The target is a response regulator transcription factor from Streptomyces, possibly a single domain of it.

Target sequence: MRELSAREREIAHLVGRGLTNKEIGKELFVSSKTVEQHLSHVYEKLALTNRRELRDHVQRGILTQGN

Starting antibody Fv, each chain numbered sequentially: VH: EVQLQQSGGELAKPGASVKMSCKSSGYKLRISRLHWAKQAAGAGLEWIGYIFFLAMLIAYNAAFKGKATLAADKSSSTAYMAAAALTSEDSAVYYCARTDDNGVNYWGQGTTLTVSS VL: DVLMTQAPLTLPVSLGDQASISCRSSQALQDSSGVNALEWYLQKPGQSPALLIYKAKNRASGVPDRFSGSGSGTDFTLKISRVEAEDLGVYYCFQNGFWHATFGGGTKLEIK

Predicted starting complex, target first:
């Protein structure tokens, strides 16, 4: 079972800060489709079902413990 | 054009702390990654950690947890690395580097730290 | 952490020779988009490192076309088709796909 990649962690934390896929894509110079592809894998790896669960997961500090 | 200017060389005694800086110009600090690396004399590059400024996300090499602390000040476009409880094994050149996923890559000139007895 | 192993440690060549440097990762470097997060750097004597190759195969701006990167997954190669005196230095591979990034141990290219 593979941990989040660096890019996946970056995108997950931007979701936690309330950015939309379009906003994330603008800031990272990638398409919103690319952002959604990364998020799909984040949901799978963290056993989450949606963006709201991911935002809550990040805001509780769970991903920062993965150092 | 992006330039990274690192702070001047440091001479420290064992047990002391040091704080070195990496000042950026020509880019927005919040949208890039800034890595720190160590190179002891005659040795290879060793990754210390990085800052992802957009989310203020910081990662550390496990070997440097408790040794190094990374921080940034957006108002001055300056990133910092502090090192504590210094020993002679901390003597090295320390580099900062700004990178992205698309081949953007800039390195500072390095800061030499010498820890004497 | 992902271990990055370079070979050879030292690579003596004559000017004009082809040079080949390998880098192996302890885990596959392909991300969820299929991109290999592998970079090659050259550190010339007395200088800071400089990027040569990113995403395993792409030359950074200003890098001569005699430099090429190849490989995927765990096995990567940097080739110099015709070594010039300015290519002297230490070559590092670097992975930045995992949470903790890692440098390879370096390969010293010597002109001889």
């Amino acid at each position: 079972m593979r941990e989040l990649s660096a890019r996946e962690r970056e995108i997950a934390h931007l979701v936690g800060r309330g950015l939309t896929n379009k906003e994330i894509g603008k800031e990272l110079f990638v398409s919103s489709k690319t952002v959604e592809q990364h998020l799909s894998h984040v949901y799978e790896k963290l056993a989450l079902t949606n963006r709201r669960e991911l935002r809550d997961h990040v805001q509780r500090g769970i991903l920062t413990q993965g150092n | 054009e992006v330039q990274l200017q690192q702070s001047g060389g440091e001479l420290a005694k064992p047990g002391a702390s040091v704080k070195m800086s990496c000042k950026s110009s020509g880019y927005k600090l919040r949208i890039s990654r800034l890595h720190w690396a160590k190179q002891a004399a005659g040795a290879g590059l060793e990754w210390i950690g990085y800052i992802f400024f957009l989310a203020m996300l910081i990662a550390y090499n496990a070997a440097f947890k408790g040794k190094a602390t990374l921080a940034a000040d957006k108002s001055s476009s300056t990133a910092y690395m502090a090192a504590a409880a210094l020993t002679s094994e901390d003597s090295a050149v320390y580099y900062c580097a700004r990178t992205d996923d698309n081949g953007v890559n800039y390195w500072g000139q390095g800061t030499t730290l010498t820890v004497s007895s | 952490d992902v271990l990055m192993t370079q070979a050879p440690l030292t690579l003596p060549v004559s000017l004009g020779d082809q040079a080949s440097i390998s880098c192996r990762s302890s885990q596959a470097l392909q991300d969820s988009s299929g991109v290999n997060a592998l970079e090659w750097y050259l550190q010339k004597p007395g200088q800071s490192p400089a990027l040569l190759i990113y995403k395993a195969k792409n030359r950074a701006s200003g890098v001569p076309d005699r430099f090429s990167g190849s490989g995927s997954g765990t096995d990567f190669t940097l080739k110099i088709s015709r070594v010039e005196a300015e290519d002297l230095g230490v070559y590092y591979c670097f992975q930045n796909g995992f949470w903790h990034a890692t440098f390879g141990g370096g390969t010293k290219l010597e002109i001889k």

All structures and changes in binding described here are computed predictions, and none has been confirmed by measurement.

Trial 1 makes the substitution H:R33->Q (H: and L: mark the binder's heavy and light chains; target residues have no prefix). This CDR-H1 arginine lies against E10 and forms a salt bridge with it, despite the nearby positive charge of R7. Here is what the substitution does to the binder: it sharply lowers predicted affinity. The variant has no reliable pose, which suggests that a neutral amide cannot replace the charge pairing with E10.

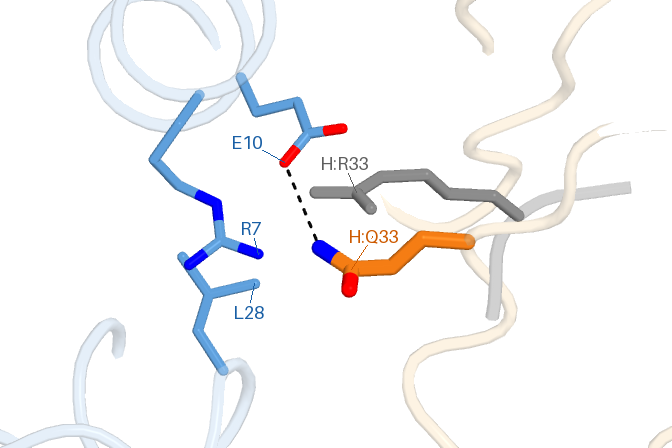
H:R33->Q is shown with the old side chain in gray, the new one in orange, and target residues R7, E10 and L28 in blue. Only one of the repeated predictions is pictured each time, with dashes for its possible hydrogen bonds; the text goes by what most predictions agree on, which may be fewer bonds.

Trial 2 tests H:F52->G/L:L29->A. The CDR-H2 phenylalanine rests on E10, L14 and L28, while the CDR-L1 leucine has no consistent target contact. Per the model, the pair probably lowers affinity by a wide margin. No dependable pose emerges. Removing the ring from a largely hydrophobic patch is a plausible cause, though the light-chain substitution may contribute.

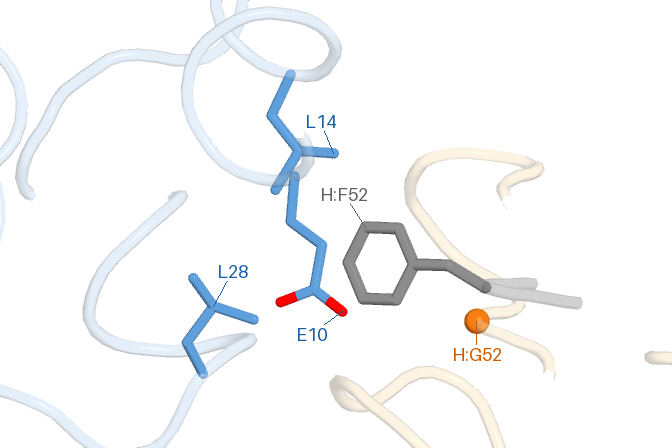
H:F52->G is shown with target residues E10, L14 and L28.

Trial 3 makes H:A55->Q in CDR-H2, where the alanine backbone hydrogen-bonds to R17. Under this substitution, the interface is expected to become much weaker. The variant cannot be placed with confidence. A backbone this close to the target helix may leave too little room for a long side chain.

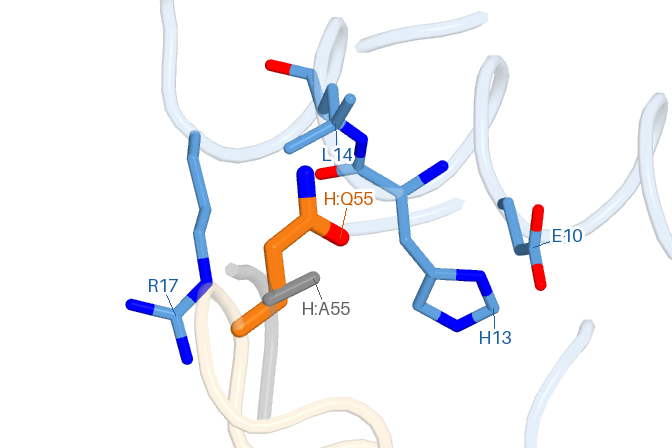
H:A55->Q is laid onto the baseline pose beside target residues E10, H13, L14 and R17.

Trial 4 tests H:D101->Q, at a CDR-H3 aspartate that forms a salt bridge with R7. The prediction is that this may render the binder less potent at binding than the baseline. Its pose is uncertain. Glutamine is both neutral and longer, so a poor fit could matter as much as the missing charge.

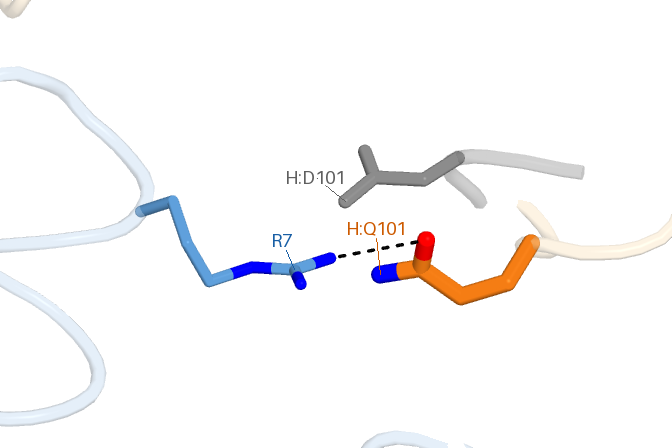
H:D101->Q is shown next to target residue R7.

Trial 5 makes L:L29->K, changing only the CDR-L1 leucine that lacks a consistent target contact. Against the baseline, the variant's predicted binding is judged far worse. It has no reliable pose, and direct contacts do not explain the loss. The leucine may support the loop's shape in a way that charged lysine cannot.

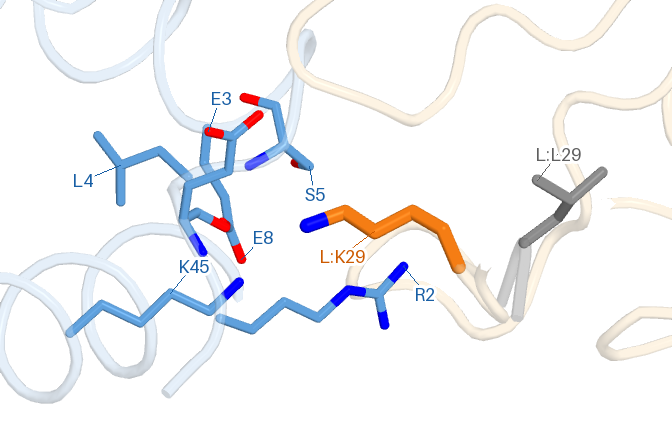
L:L29->K is laid onto the baseline pose with target residues R2, E3, L4, S5, E8 and K45.

Trial 6 tests L:S33->V, at a CDR-L1 serine that only grazes H38. What this does to the binder is raise its predicted affinity. Valine settles against Q37 and H38, probably because its branched, nonpolar side chain covers more of the helix surface. The substitution joins the baseline.

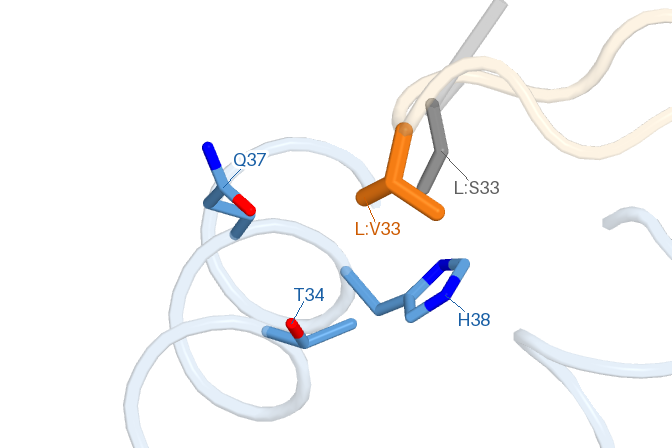
L:S33->V is shown with target residues T34, Q37 and H38.

Trial 7 combines H:R33->Y/H:I58->T/L:G97->V. The arginine pairs with E10 near R7, the CDR-H2 isoleucine has no lasting target contact, and the CDR-L3 glycine shares a backbone hydrogen bond with A6. According to the model, the set probably lowers affinity greatly. No trustworthy pose results. Loss of the E10 salt bridge would fit trial 1, although the three effects cannot be separated.

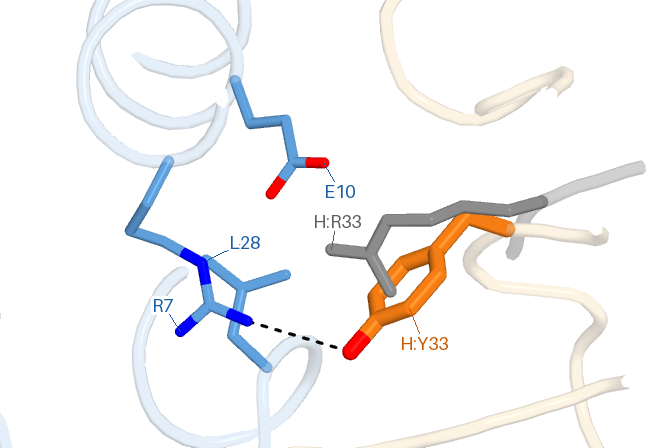
H:R33->Y is shown with target residues R7, E10 and L28.

Trial 8 tests H:R30->F/L:V33->N. In this baseline the CDR-H1 arginine only brushes K26, E27 and F29, while the valine rests on Q37 and H38. Under the pair, the modelled interface becomes much weaker. Phenylalanine finds no stable partner, and asparagine merely skims Q37, H38 and H41. New contacts from H:L54 to L14 and R17, and from H:A55 to L14, do not compensate. The lost valine packing may be responsible, as may the removal of a positive charge near E27.

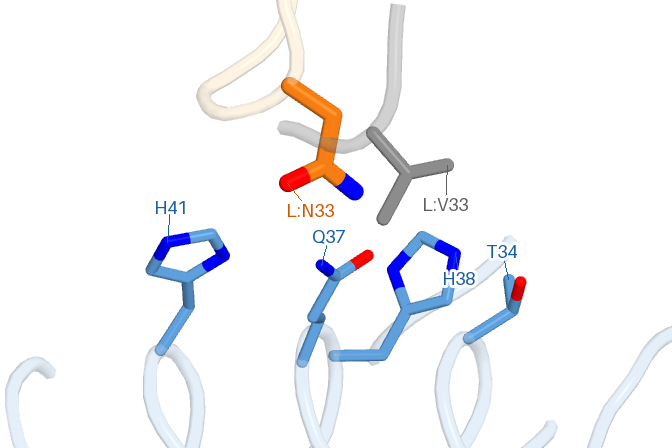
L:V33->N is shown with target residues T34, Q37, H38 and H41.

Trial 9 makes H:L54->P/L:F98->Y. The CDR-H2 leucine lies against E27, and the CDR-L3 phenylalanine lightly contacts A6. By prediction, the pair may make the binder more potent at binding than the baseline. Proline still lies against E27 and tyrosine remains marginal at A6, so contacts do not explain the gain. Proline might stiffen its loop, but neither substitution is tested alone. Both are carried forward.

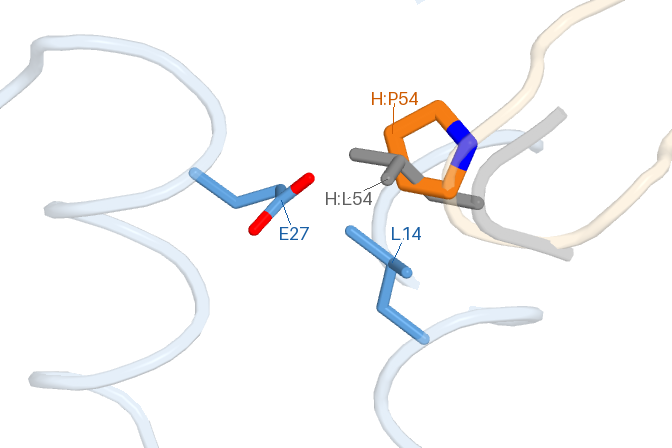
H:L54->P is shown with target residues L14 and E27.

Trial 10 combines H:R30->Y/H:A55->S/L:Y98->L. The arginine now hydrogen-bonds to the K26 backbone and leans on F29, the alanine rests on H13, and the tyrosine grazes A6. Compared with the baseline, the variant's computed binding is judged worse. H:Y30 keeps only faint contact with F29, and L:L98 still grazes A6. H:S55 retains the H13 packing and hydrogen-bonds to H13 and, through its backbone, R17, while L:W99 reaches E3. The arginine's lost contacts may outweigh these additions.

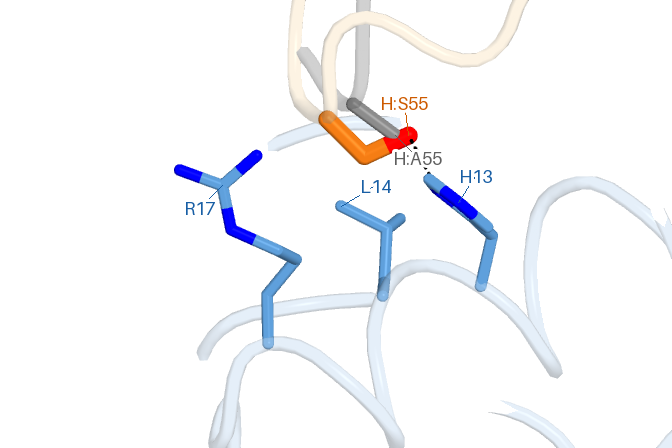
H:A55->S is shown with target residues H13, L14 and R17.

Trial 11 tests H:R33->G/H:F52->H, changing the arginine paired with E10 and the ring that covers E10, L14 and L28. Here is the predicted effect: affinity falls steeply. No pose can be assigned with confidence. Glycine offers no charge and histidine is more polar than phenylalanine, so both kinds of interaction around E10 probably suffer.

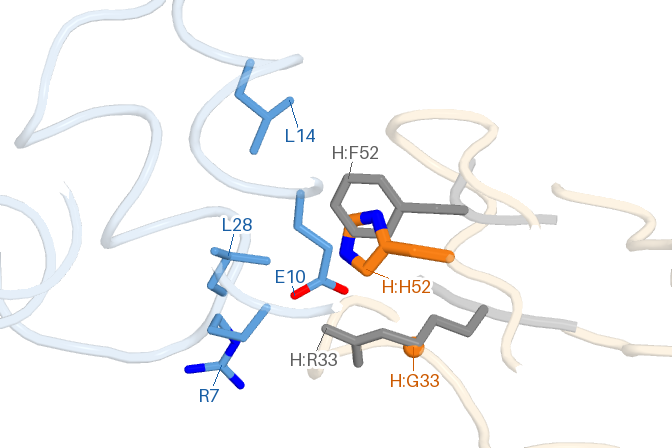
H:R33->G/H:F52->H is shown with target residues R7, E10, L14 and L28.

Trial 12 makes H:R30->I/H:F52->L. The arginine contacts the K26 backbone and F29, and the phenylalanine sits on E10, L14 and L28. Per the model, the pair probably causes a large drop in affinity. The pose is unresolved. Hydrophobicity alone seems insufficient at one or both sites: isoleucine has no side-chain hydrogen-bond donor, and leucine lacks the ring's broad face.

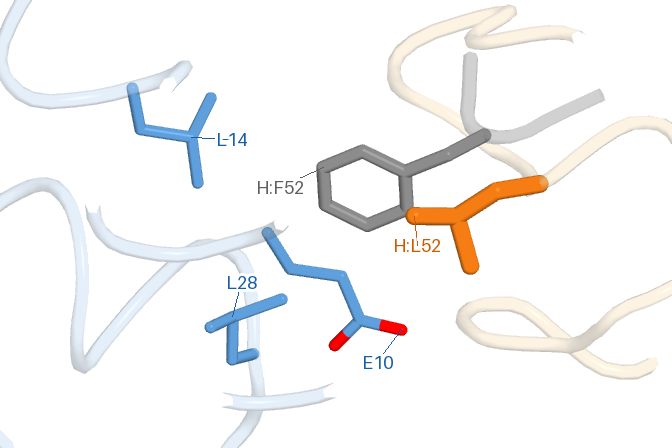
H:F52->L is shown with target residues E10, L14 and L28.

Trial 13 combines H:S32->L/H:D101->N/L:A37->S. Neither the CDR-H1 serine nor the CDR-L1 alanine contacts the target consistently, and the aspartate pairs with R7. Under these substitutions, the interface is predicted to become stronger. H:L32 lies against F29, H:N101 hydrogen-bonds to the L28 backbone, and L:S37 brushes R7. Nearby, H:R33 gains packing against R7 and E10 and the L:N96 backbone bonds to R7, while H:L57 leaves E10. The R7 salt bridge thus appears dispensable here, perhaps offset by closer contact along L28 and F29. All three substitutions enter the baseline, with their individual contributions unknown.

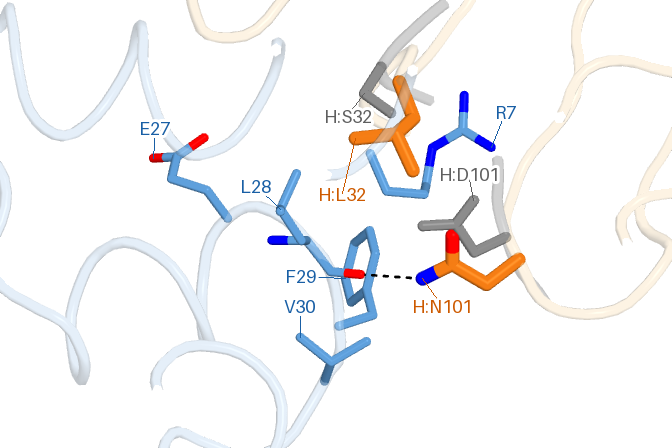
H:S32->L/H:D101->N is shown with target residues R7, E27, L28, F29 and V30.

Trial 14 tests H:R30->K/H:L32->V/H:R33->I in CDR-H1. H:R30 bonds to the K26 backbone, forms a salt bridge with E27 and shares F29 with H:L32, while H:R33 lies against R7 and pairs with E10. The calculation suggests that the set may leave the binder far less potent at binding than the baseline. There is no reliable pose. Losing the charge partner of E10 is again a likely cause, and the shorter lysine and valine may also reach their partners poorly.

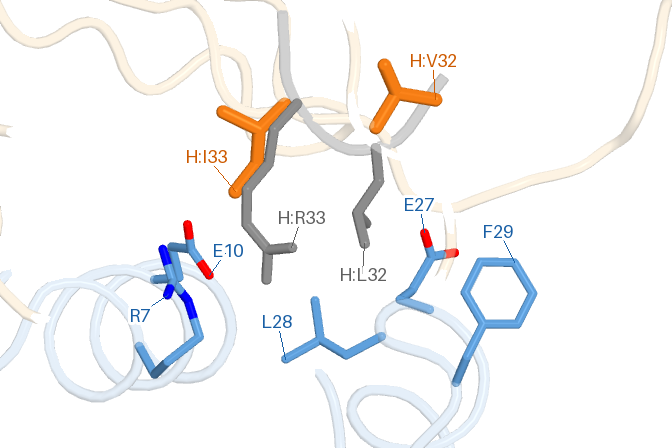
H:L32->V/H:R33->I is laid onto the baseline pose with target residues R7, E10, E27, L28 and F29.

Trial 15 makes H:L32->H/H:N101->S/L:L29->Q. The heavy-chain residues contact F29 and the L28 backbone, respectively, and L:L29 still has no regular target partner. Set against the baseline, the variant's predicted binding is judged worse. Histidine shifts onto L28, serine only skims R7, and glutamine makes no lasting contact. H:R33 also loses its packing against R7 and E10, and L:S32 loses a hydrogen bond to E8. Serine may be too short to reach the L28 backbone, though any of the three could contribute.

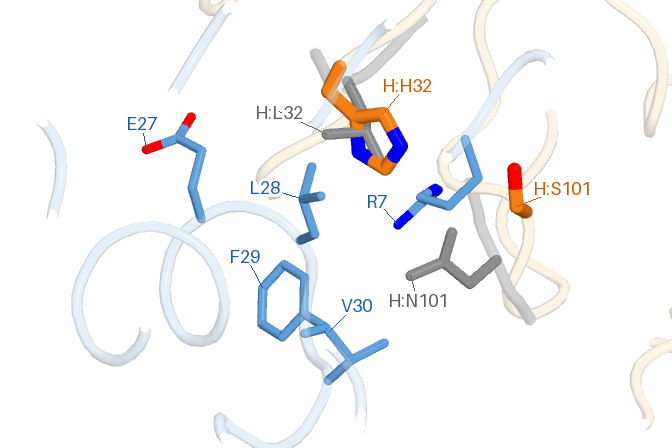
H:L32->H/H:N101->S is shown with target residues R7, E27, L28, F29 and V30.

Trial 16 combines L:Q30->E/L:V35->P/L:G97->F. The two CDR-L1 residues have no consistent target contact, and the glycine bonds backbone to backbone with A6. What the set does to the binder is leave predicted affinity about the same. Phenylalanine keeps the A6 bond and adds packing against S5, while L:E30 and L:P35 remain unengaged. L:S32 trades its E8 bond and H41 packing for a hydrogen bond to H41, L:D31 approaches the like-charged E8, and H:R33 loses packing against E10. Gains and losses plausibly cancel, and the baseline stays as it is.

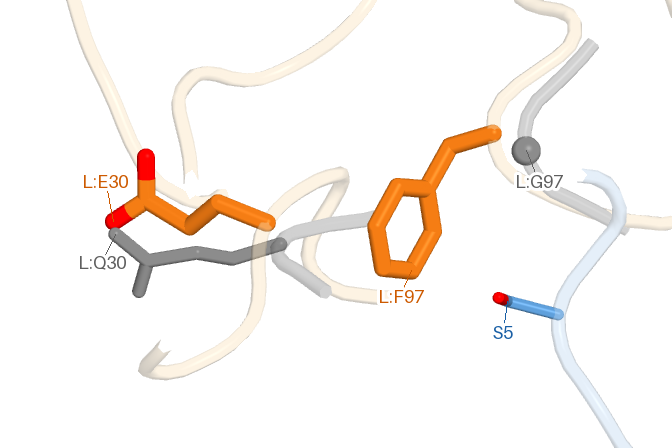
L:Q30->E/L:G97->F is shown with target residue S5.

Trial 17 tests L:N96->R/L:G97->F/L:W99->A in CDR-L3. The first two residues bond through their backbones to R7 and A6, respectively, and the tryptophan covers A6 and R9. In the model, the set probably lowers affinity. Arginine only grazes A6, phenylalanine again contacts S5 and keeps the A6 bond, and alanine retains just R9. H:A55 and H:L57 gain contact with H13 and E10, but H:R33 loses its R7 packing, L:S32 its E8 bond, and L:V33 its H38 packing. Since phenylalanine appears tolerated in trial 16, the other two substitutions are the likelier causes.

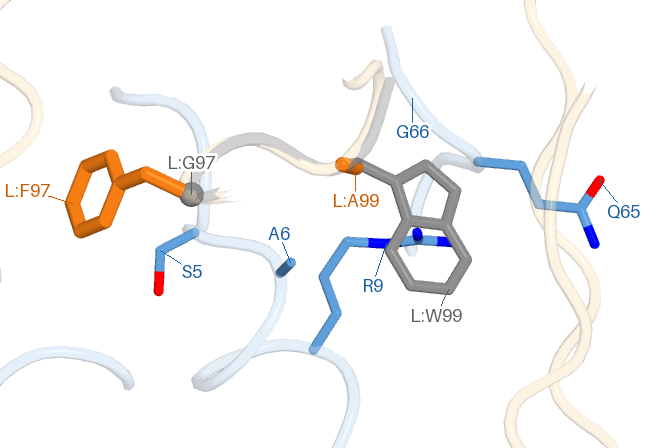
L:G97->F/L:W99->A is shown with target residues S5, A6, R9, Q65 and G66.

Trial 18 makes L:S37->Q/L:Y98->L. The serine lightly contacts R7, and the tyrosine brushes E3 and A6. Under the pair, the interface is expected to become weaker. Glutamine has no stable target contact, and leucine only skims A6. H:L57 gains E10, but the H:R30 salt bridge to E27 disappears, as do the H:R33 packing and L:N96 bond at R7. Glutamine may crowd the R7 site, although L:Y98->L also accompanies the predicted loss in trial 10.

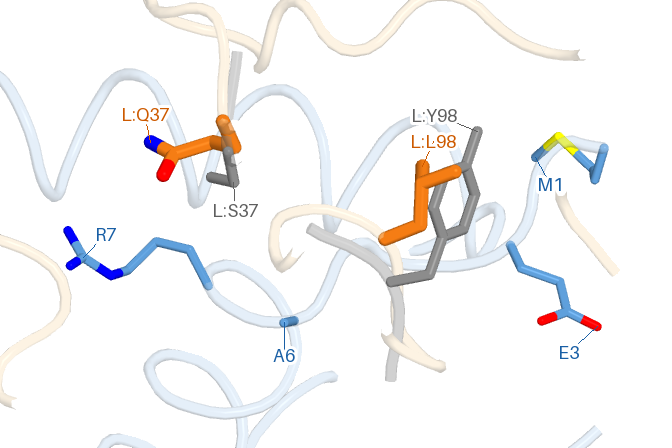
L:S37->Q/L:Y98->L is shown with target residues M1, E3, A6 and R7.

The best design overall comes from trial 13 and carries H:S32->L/H:L54->P/H:D101->N/L:S33->V/L:A37->S/L:F98->Y. It is predicted to bind far better than the starting Fv, and its interface is modelled with confidence.

Final design: VH: EVQLQQSGGELAKPGASVKMSCKSSGYKLRILRLHWAKQAAGAGLEWIGYIFFPAMLIAYNAAFKGKATLAADKSSSTAYMAAAALTSEDSAVYYCARTDNNGVNYWGQGTTLTVSS VL: DVLMTQAPLTLPVSLGDQASISCRSSQALQDSVGVNSLEWYLQKPGQSPALLIYKAKNRASGVPDRFSGSGSGTDFTLKISRVEAEDLGVYYCFQNGYWHATFGGGTKLEIK

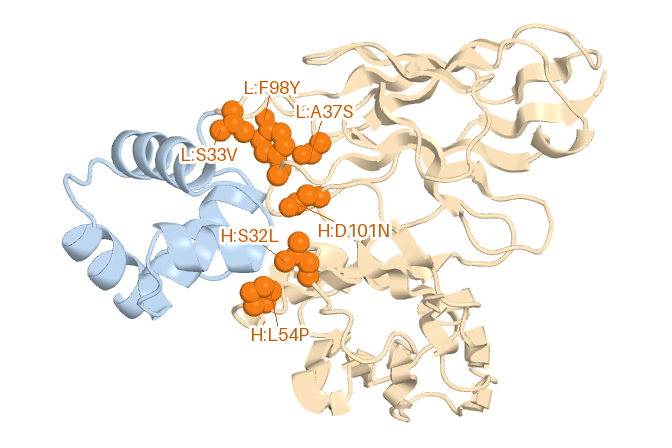
The whole final complex is shown with the target in pale blue, the binder in pale orange, and side chains that differ from the start as orange spheres.

The predictions favor a binder centered on E10 and the neighboring L14 and L28. H:R33 supplies the positive charge, H:Y50 a hydrogen bond to E10, and H:F52 a broad aromatic face. Along K26 to F29, the favored combination is arginine at H:30, a hydrophobic leucine at H:32 and a short amide at H:101. A small residue suits H:55, whose backbone bonds to R17, while H:L57 covers H13.

On the light chain, the predictions favor a compact nonpolar residue at L:33 against Q37 and H38, with polar L:S32 beside E8 and H41. The backbones of L:N96 and L:G97 hold R7 and A6, and the large ring of L:W99 covers A6 and R9. H:P54, L:S37 and L:Y98 are supported only as parts of combinations.

The clearest things to avoid are replacing H:R33, putting a long side chain such as glutamine at H:55 or H:101, and introducing lysine at L:29, even though that position makes no consistent target contact. Every variant that replaces H:F52 or H:R30 is also predicted to bind more weakly, although those replacements always come with other substitutions.